# Changing a nanobody against a putative dihydrofolate synthetase

The target is the putative dihydrofolate synthetase fol3 protein from leotiomyceta, possibly just one domain of it.

Target sequence: MIELGLARVGQLLKHTPLPWRAIHVAGTNGKGSICAAAAQMLHRAGIPHGRFTSPHLVDRWDCISINEQPVAESVFREVEHLVQGRNEREGINATEFELLTATAFELFTRAQIEIGVIETGMGGRLDATNVLQQPLVTVICKIGLDHQAFLGDTIEKIAFEKAGILKPGVPCVVEGTNSPSVIEMETLW

Starting nanobody, numbered sequentially along the chain: QVQLVESGGGLVQAGGSLRLACIASGRTFSPQYLAWFRQAPGKEREFVAAIGVYTEETYYGESVKGRFTISRDNAKNTVYLQMNRLKPEDTAVYFCAAGKTSRKDVRPPSDYDFWGQGTQVTVSS

The predicted pose of the binder on its target:
């Protein structure tokens, strides 16, 4: 069962299988660098992959790449329109980021990628990307104070939210420069 | 189940132009690349051009770069090859091909899973 905070993105993707596996990355600092490194390794190995980053730099679609090439605007808009149609038809009232996440995952499924390199947008536990159930590996980068109005006003509260991407039986990699309390919290999952 | 159908071939004088089209059909067909290859009598298939279905990144063979343009129409599920300043050396059967792999090199014919029947292009001097 999808948690209450993930119900909207779950409904957007209800009929979209996610057969690809993910490298799922959360943290305050270093998410983009880790995602870029992982994606470059997949690219050099010739492994079909998608990369979903945040935030976009110029256009919404520049956060979505297939084999390290940005998706074309026309392709993005076609799939975005389809996902927006689901949102309207079913009265989901999804957020902009939930719509973008569903669009990215739909594109990855259609493109038949094998691995998705997926960056969280905000936090982890209730982040739209946490609709992923069995990633290949989860990565917790450096934890610092960020988004305090939503994630909490201490490193420990923020680490708890970002630990929400951890799943039973899934390997986790935690940045070694995090405080001992953060490392202990993330490794006990 | 998957069909690629080429059209637009024919006879043209040197210096002329032709536009080839390839219509892809099939409910479960989801390629990552669409490409044109050509084969002259007595020669192996030669890579002409490719386009990424999701990225629209384009690739061209050296002998056609600057003269040929590959493009795609999402709404019609069609890939085009605009061939300008045609030469007698461009005479060949032109094949549309589709591949599912995202390999770094899109040129080898072995990387393409589905092929059309071909359309003849003849360039007279």
């Amino acid at each position: 069962m999808i948690e209450l905070g993930l119900a909207r993105v779950g409904q957007l993707l209800k009929h979209t299988p996610l057969p690809w596996r993910a490298i799922h990355v959360a943290g305050t600092n270093g998410k983009g660098s880790i995602c870029a490194a992982a994606a470059q390794m997949l690219h050099r190995a010739g492994i079909p992959h998608g990369r979903f980053t945040s935030p976009h730099l110029v256009d919404r679609w520049d956060c979505i790449s297939i084999n390290e090439q940005p998706v074309a605007e026309s392709v993005f808009r076609e799939v975005e329109h389809l996902v927006q149609g689901r949102n309207e038809r079913e009265g989901i009232n999804a957020t902009e980021f939930e719509l973008l996440t569903a669009t990215a995952f739909e594109l990855f499924t259609r493109a038949q990628i094998e691995i998705g390199v997926i960056e969280t947008g905000m936090g982890g536990r209730l982040d739209a990307t946490n609709v992923l159930q069995q990633p290949l590996v989860t990565v917790i980068c450096k934890i610092g104070l960020d988004h305090q109005a939503f994630l909490g006003d201490t490193i420990e509260k923020i680490a708890f939210e970002k630990a929400g991407i951890l799943k039973p039986g899934v390997p986790c990699v935690v940045e070694g420069t995090n405080s001992p309390s953060v490392i202990e919290m993330e490794t006990l999952w | 189940q998957v069909q690629l159908v080429e059209s637009g071939g024919g006879l043209v004088q040197a210096g002329g132009s032709l536009r080839l089209a390839c219509i892809a059909s099939g409910r479960t067909f989801s390629p990552q690349y669409l490409a044109w290859f050509r084969q002259a009598p007595g020669k192996e298939r030669e890579f002409v051009a490719a386009i990424g279905v999701y990225t629209e990144e384009t690739y061209y063979g050296e002998s056609v770069k600057g003269r040929f343009t590959i493009s795609r129409d999402n709404a019609k599920n069609t890939v085009y090859l605009q061939m300008n300043r045609l030469k007698p050396e461009d005479t060949a059967v032109y094949f549309c091909a589709a591949g599912k792999t995202s390999r770094k090199d899109v040129r080898p014919p072995s990387d393409y899973d589905f092929w059309g029947q071909g359309t003849q292009v003849t360039v007279s001097s």

All structures and outcomes here are computed predictions, and none is measured in an experiment.

## Glu57 to Leu and Lys100 to Leu

The starting design is our first reference, the best design so far. Its Glu57, in the CDR2 loop, rests against the target's Gln69, while its Lys100, in CDR3, grazes the target's Gln112. Both become leucine.

Predicted binding is much weaker, and the model finds no reliable placement for the binder. Leucine may be a poor neighbor for these polar glutamines, but the two changes cannot be judged separately.

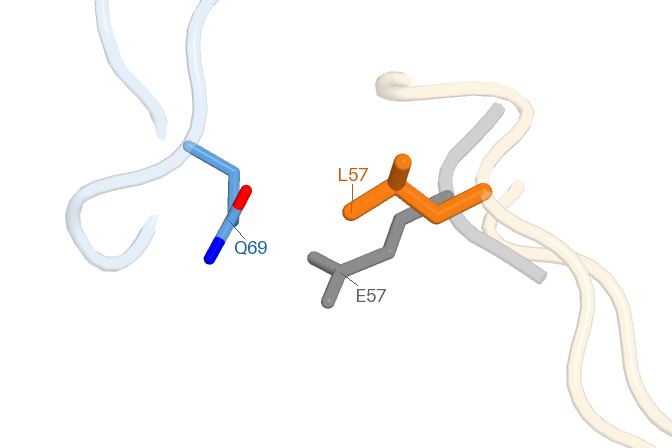
Glu57 to Leu near the target's Gln69, with the old side chain in gray, the new one in orange and the target in blue. These views use one predicted model apiece and draw its polar contacts as dashes; some don't hold up in repeat predictions, and the text doesn't count them.

## Ser102 to Thr

Binder Ser102, in CDR3, lies against the target's Pro48 and Asn67 and hydrogen-bonds to the latter. Threonine adds a methyl group.

Predicted binding is about the same, so the reference stays. Thr102 still touches Pro48 and bonds to Asn67, now through a backbone hydrogen bond too, while binder Gln32 loses its own bond to Asn67. The gain and loss may cancel.

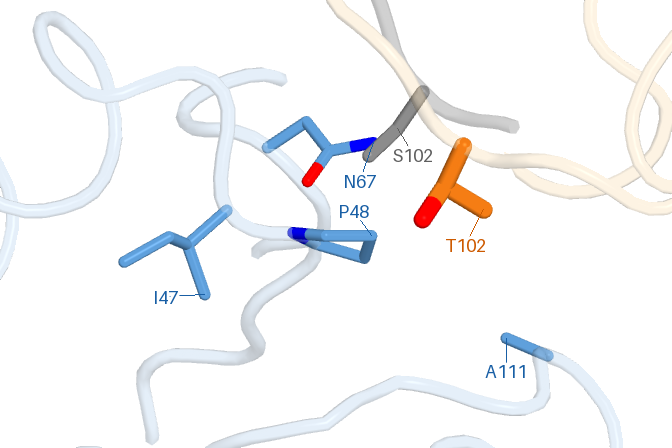
Ser102 to Thr, with the target's Pro48 and Asn67.

## Ser30 to Asp and Thr55 to Ser

In the binder's CDR1, Ser30 hydrogen-bonds to the backbone of target Arg110. In CDR2, Thr55 leans on target Gln69.

With both changed, the nanobody is predicted to bind far more weakly, and its position becomes uncertain. Aspartate normally cannot donate a hydrogen bond as serine can, and serine lacks threonine's methyl group. Either could matter.

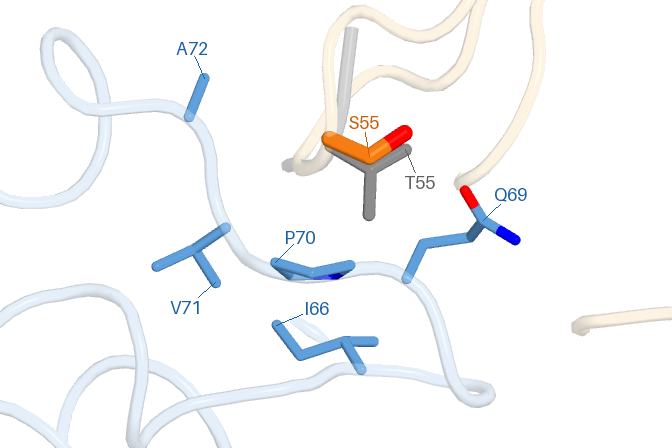
Thr55 to Ser, with the target's Ile66, Gln69 and Pro70.

## Tyr54 to Thr

Binder Tyr54, in CDR2, lies against the target's Ile66, Arg110 and Ala111. It also hydrogen-bonds to the backbone of Arg110 and makes a backbone-to-backbone bond with target Ala72.

The threonine variant is predicted to bind much worse, with no dependable docking. A short side chain probably cannot cover the largely nonpolar surface that the ring spans.

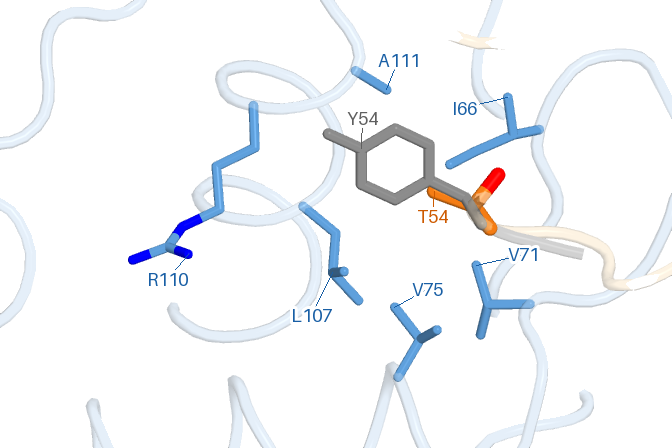
Tyr54 to Thr, laid onto the reference pose, with the target's Ile66, Arg110 and Ala111.

## Thr55 to Ser

Now binder Thr55, the neighbor of target Gln69, becomes serine on its own.

Predicted binding is much weaker and the model cannot settle on a complex. This change alone could therefore account for the earlier result with Asp30. The hydroxyl remains, which points to the missing methyl group: it may fill space against the target or help shape CDR2.

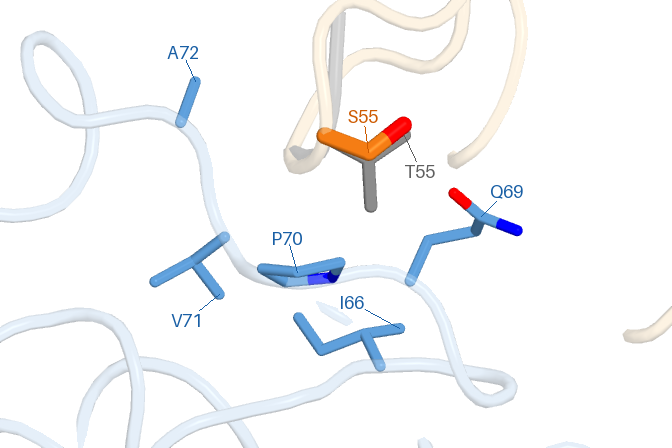
Thr55 to Ser, laid onto the reference pose, with the target's Ile66, Gln69 and Pro70.

## Ser30 to Asp and Val106 to Thr

Binder Ser30, which bonds to the backbone of target Arg110, again becomes aspartate. Val106, a CDR3 residue with no lasting target contact, becomes threonine.

This pair is predicted to bind far worse, again without a trustworthy placement. A negative charge beside the target's backbone is a plausible cause, but an effect of Thr106 on the loop cannot be excluded.

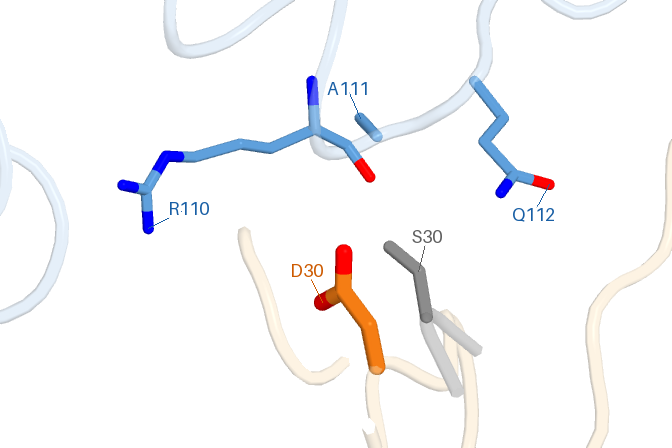
Ser30 to Asp, with the target's Arg110, Ala111 and Gln112.

## Thr55 to Glu

Here binder Thr55, against target Gln69, gives way to a longer, charged side chain.

Predicted binding is far weaker, and no clear binding mode emerges. Glutamate could in principle hydrogen-bond to a glutamine, but like serine it lacks threonine's branch at the beta carbon. That compact shape may be what the position needs.

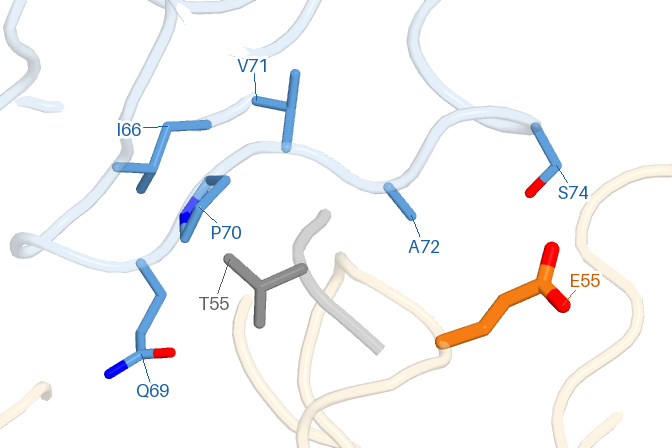
Thr55 to Glu, laid onto the reference pose, with the target's Ile66, Gln69 and Pro70.

## Ser30 to Arg and Glu56 to Asp

Arginine replaces binder Ser30, the partner of target Arg110's backbone. In CDR2, aspartate replaces Glu56, which touches the target's Ala72 and hydrogen-bonds to its Ser74.

The variant is predicted to bind more weakly, and its docking is uncertain. Arg30 might repel target Arg110, or the shorter Asp56 might fall short of Ser74. The pair does not tell us which, if either, applies.

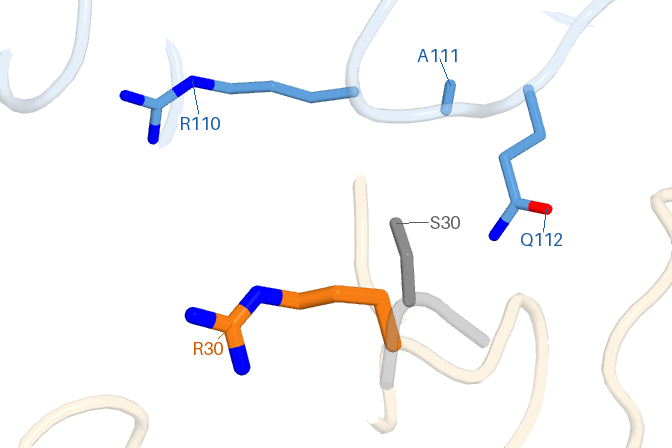
Ser30 to Arg, with the target's Arg110, Ala111 and Gln112.

## Tyr54 to Phe

This change removes only the hydroxyl from binder Tyr54, which covers the target's Ile66, Arg110 and Ala111 and bonds to the Arg110 backbone.

Predicted binding is essentially unchanged, and tyrosine stays. Phe54 loses the bond to Arg110 but keeps the packing and the backbone link to target Ala72. Set beside the threonine variant, this suggests that the ring matters much more than the hydroxyl.

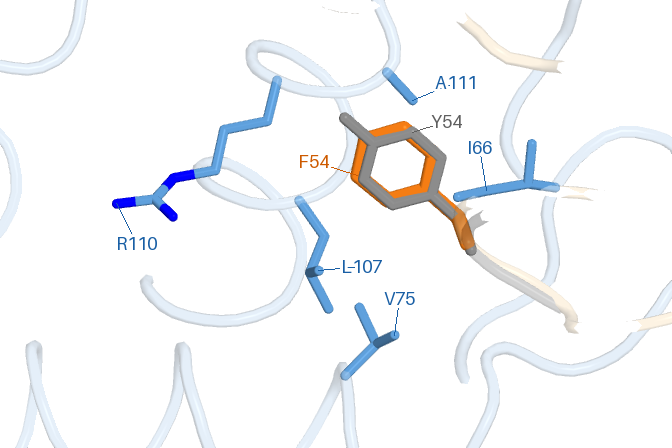
Tyr54 to Phe, with the target's Ile66, Arg110 and Ala111.

## Gly52 to Phe

Binder Gly52, in CDR2, has no side chain and no consistent contact with the target.

With phenylalanine here, predicted binding is stronger, and this variant becomes the reference. Phe52 meets target Ile66, a good nonpolar match that probably explains some of the gain.

The whole binder also shifts. Its Gln32 gives up bonds to target Asn67 and the Ala111 backbone, bonds to the Arg110 backbone instead, and settles against Ala111 and Gln112. Binder Ser30 loses its bond to Arg110.

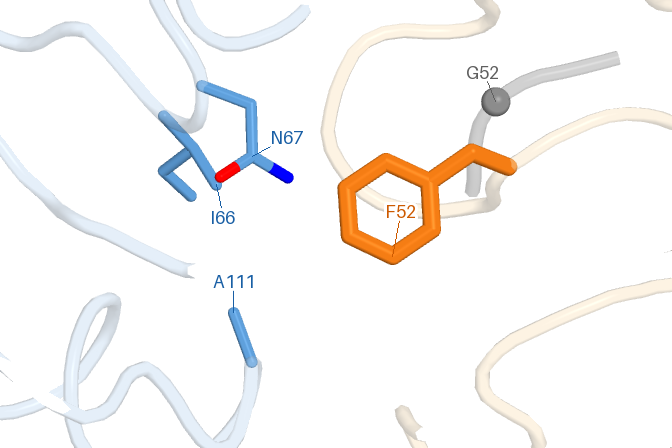
Gly52 to Phe, with the target's Ile66, Asn67 and Ala111.

## Thr101 to Val

In the Phe52 reference, CDR3 residue Thr101 just brushes target Gln112. Valine swaps its hydroxyl for a methyl group.

The variant is predicted to bind worse and is set aside. Val101 makes no regular target contact, while binder Thr55 picks up target Pro70. These small differences do not clearly explain the loss.

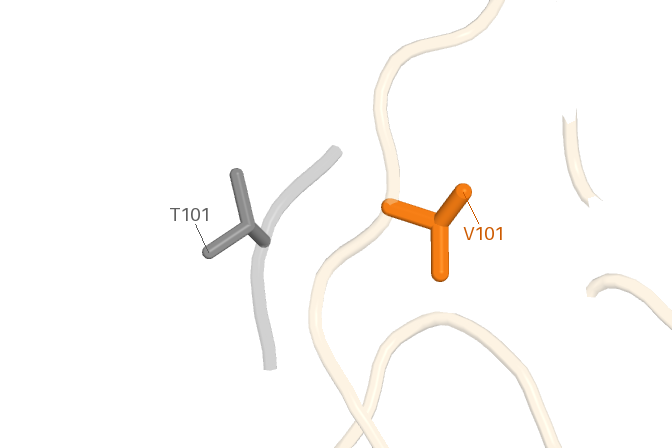
Thr101 to Val, with the old binder laid onto the new pose and no target residue close enough to draw.

## Thr55 to Met

Binder Thr55 now sits against both Ile66 and Gln69 of the target. Methionine offers a long, flexible, nonpolar side chain.

Predicted binding is much weaker, with no convincing complex. Being hydrophobic is evidently not enough, even beside Ile66, and a requirement for threonine's shape remains a reasonable reading.

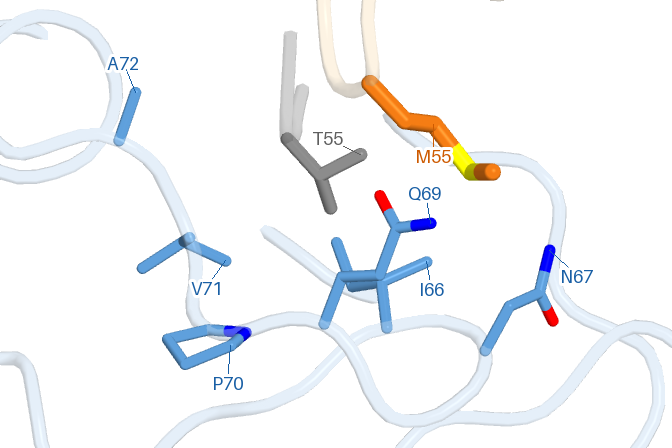
Thr55 to Met, with the target's Ile66, Gln69 and Pro70.

## Pro108 to Arg

Binder Pro108 lies in CDR3 and makes no sustained contact with the target.

The arginine variant is predicted to bind more tightly and becomes the reference, carrying Phe52 with it. Arg108 has no steady target contact either, but binder Thr55 gains contact with target Pro70, and binder Glu57 with target Gln69. Removing proline's backbone constraint may let the loops settle differently, though the contacts do not establish a cause.

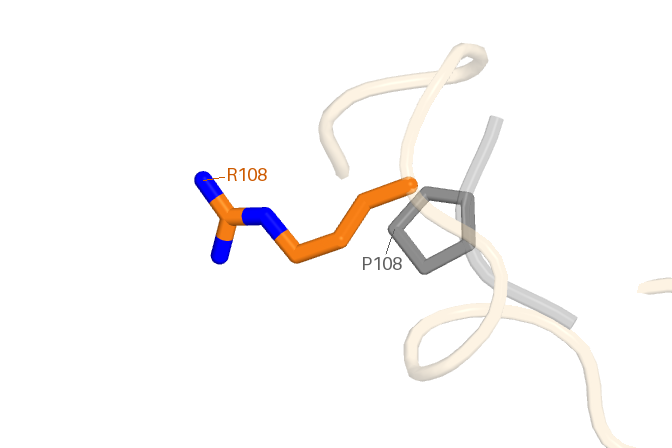
Pro108 to Arg, with no target residue close enough to draw.

## Tyr33 to Pro and Arg103 to Lys

Binder Tyr33, in CDR1, has no regular target contact. Arg103, in CDR3, lies against the target's Pro48 and forms a salt bridge with its Glu114.

Together the changes make predicted binding far weaker. Lys103 holds neither contact, Pro33 adds none, and the binder moves. Its Gln32 loses its hold on target Arg110, Ala111 and Gln112, while its Phe29 meets Arg110 and its Glu56 bonds to target Ser74.

Lysine keeps the charge but lacks arginine's reach and flat head group, and proline may distort CDR1 beside Gln32. Either or both could be responsible.

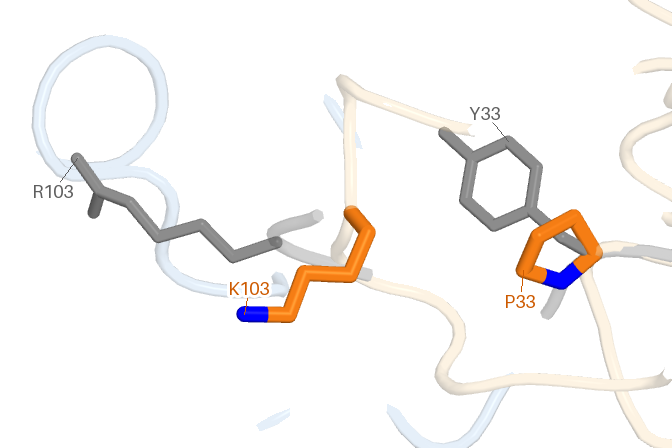
Arg103 to Lys and Tyr33 to Pro, with the old binder laid onto the new pose and no target residue close enough to draw.

## Glu56 to Phe and Gly99 to Ser

In the reference, binder Glu56 touches target Ala72, without its earlier bond to Ser74. Gly99, in CDR3, has no persistent target contact.

This variant is predicted to bind better, so both changes join Phe52 and Arg108 in the new reference. Phe56 covers Ala72 and extends to target Val75, a nonpolar patch that should suit a ring better than a carboxylate. Ser99 gains no contact but might steady CDR3, so the credit cannot go to Phe56 alone.

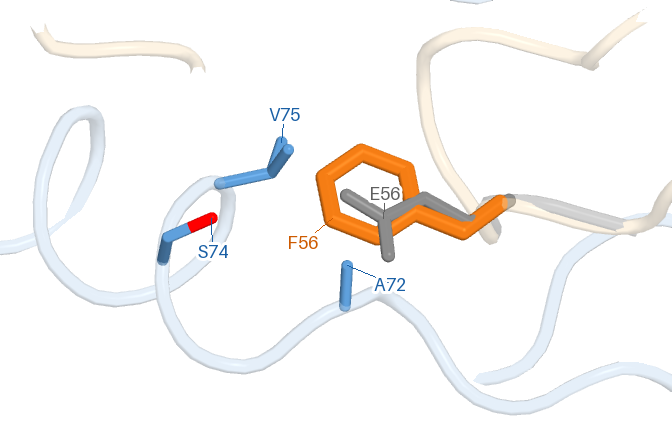
Glu56 to Phe, with the target's Ala72, Ser74 and Val75.

## Thr55 to Leu

Binder Thr55, now between two aromatic residues, rests on the target's Gln69 and Pro70.

Leucine is predicted to bind far more weakly, leaving the binder's placement unresolved. It is branched, but one carbon farther out than threonine. Together with serine, glutamate and methionine, it suggests a tight requirement for threonine's size and shape, perhaps along with its hydroxyl.

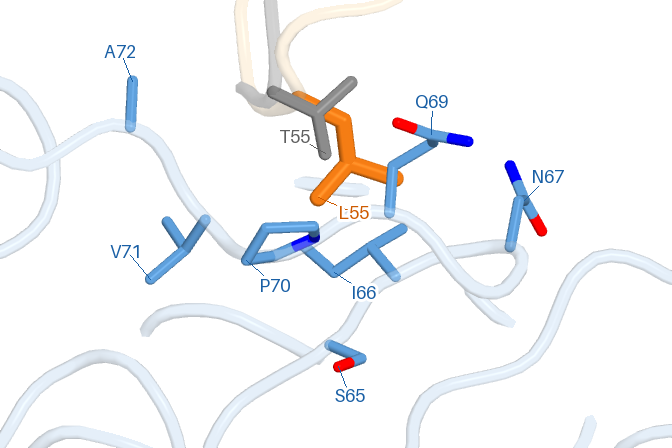
Thr55 to Leu, laid onto the reference pose, with the target's Ile66, Gln69 and Pro70.

## Tyr54 to Trp

Binder Tyr54 now covers the target's Val75, Arg110 and Ala111, and retains its bonds to the backbones of Ala72 and Arg110.

Tryptophan leaves predicted binding about level, and the reference stands. Trp54 additionally reaches target Ile66 and Leu107 and keeps the Ala72 link, but loses the bond to Arg110. The site seems to accept various aromatic rings without rewarding extra size.

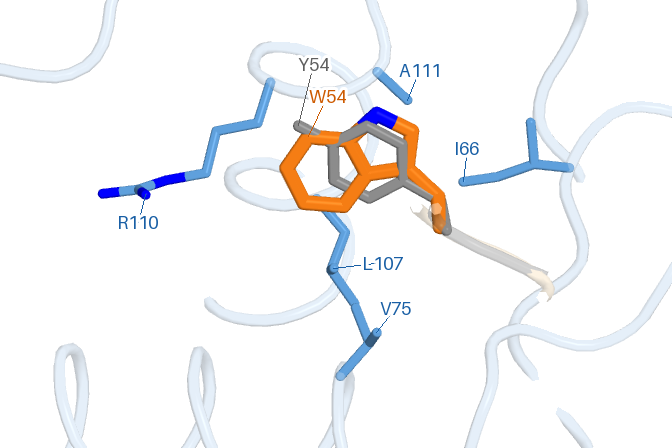
Tyr54 to Trp, with the target's Ile66, Val75, Leu107, Arg110 and Ala111.

## Thr101 to Val

Valine again replaces binder Thr101, which still skims target Gln112, this time in a design that also has Phe56, Ser99 and Arg108.

Predicted binding hardly moves, and threonine stays. Val101 keeps the light contact, and the binder's framework residue Asn74 gains a hydrogen bond to target Glu78. The same change was unfavorable earlier, so its effect appears to depend on the surrounding design.

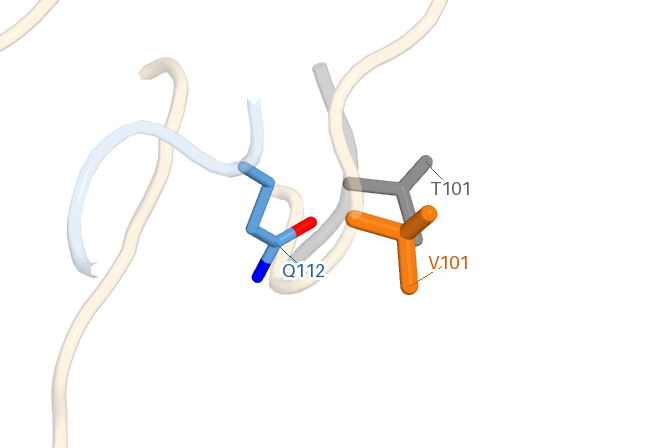
Thr101 to Val, with the target's Gln112.

## The resulting design

The best design carries Gly52 to Phe, Glu56 to Phe, Gly99 to Ser and Pro108 to Arg. It is predicted to bind much more tightly than the starting nanobody, with moderate confidence in the modelled interface.

Its sequence: QVQLVESGGGLVQAGGSLRLACIASGRTFSPQYLAWFRQAPGKEREFVAAIFVYTFETYYGESVKGRFTISRDNAKNTVYLQMNRLKPEDTAVYFCAASKTSRKDVRRPSDYDFWGQGTQVTVSS

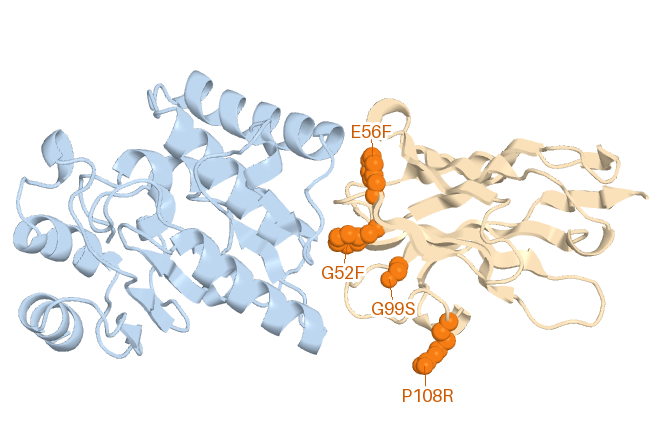
The whole final complex, with the target in pale blue, the binder in pale orange and the side chains that differ from the start as orange spheres.

## What this target wants from a binder

The predictions favor an aromatic CDR2 over the target's nonpolar surface. Binder Phe52 meets target Ile66, and Phe56, introduced together with Ser99, covers Ala72 and Val75. Position 54 calls for a ring against target Val75, Arg110 and Ala111, with tyrosine, phenylalanine and tryptophan faring similarly. Position 55 calls for threonine, against target Gln69 and Pro70.

Polar residues complete the modelled interface, although their individual roles are less well tested. Binder Gln32 bonds to the backbone of target Arg110, Glu57 rests on target Gln69, Lys100 and Ser102 hydrogen-bond with target Gln112, and Arg103 forms a salt bridge with target Glu114. Arginine is also favored over proline at binder position 108, apparently indirectly.

The predictions argue against shrinking binder position 54 to threonine, and against serine, glutamate, methionine or leucine at 55. Valine at 101 offers no benefit. Leu57 with Leu100, Pro33 with Lys103, and the pairs that put a charge at position 30 are also disfavored, though none of those results isolates a single cause.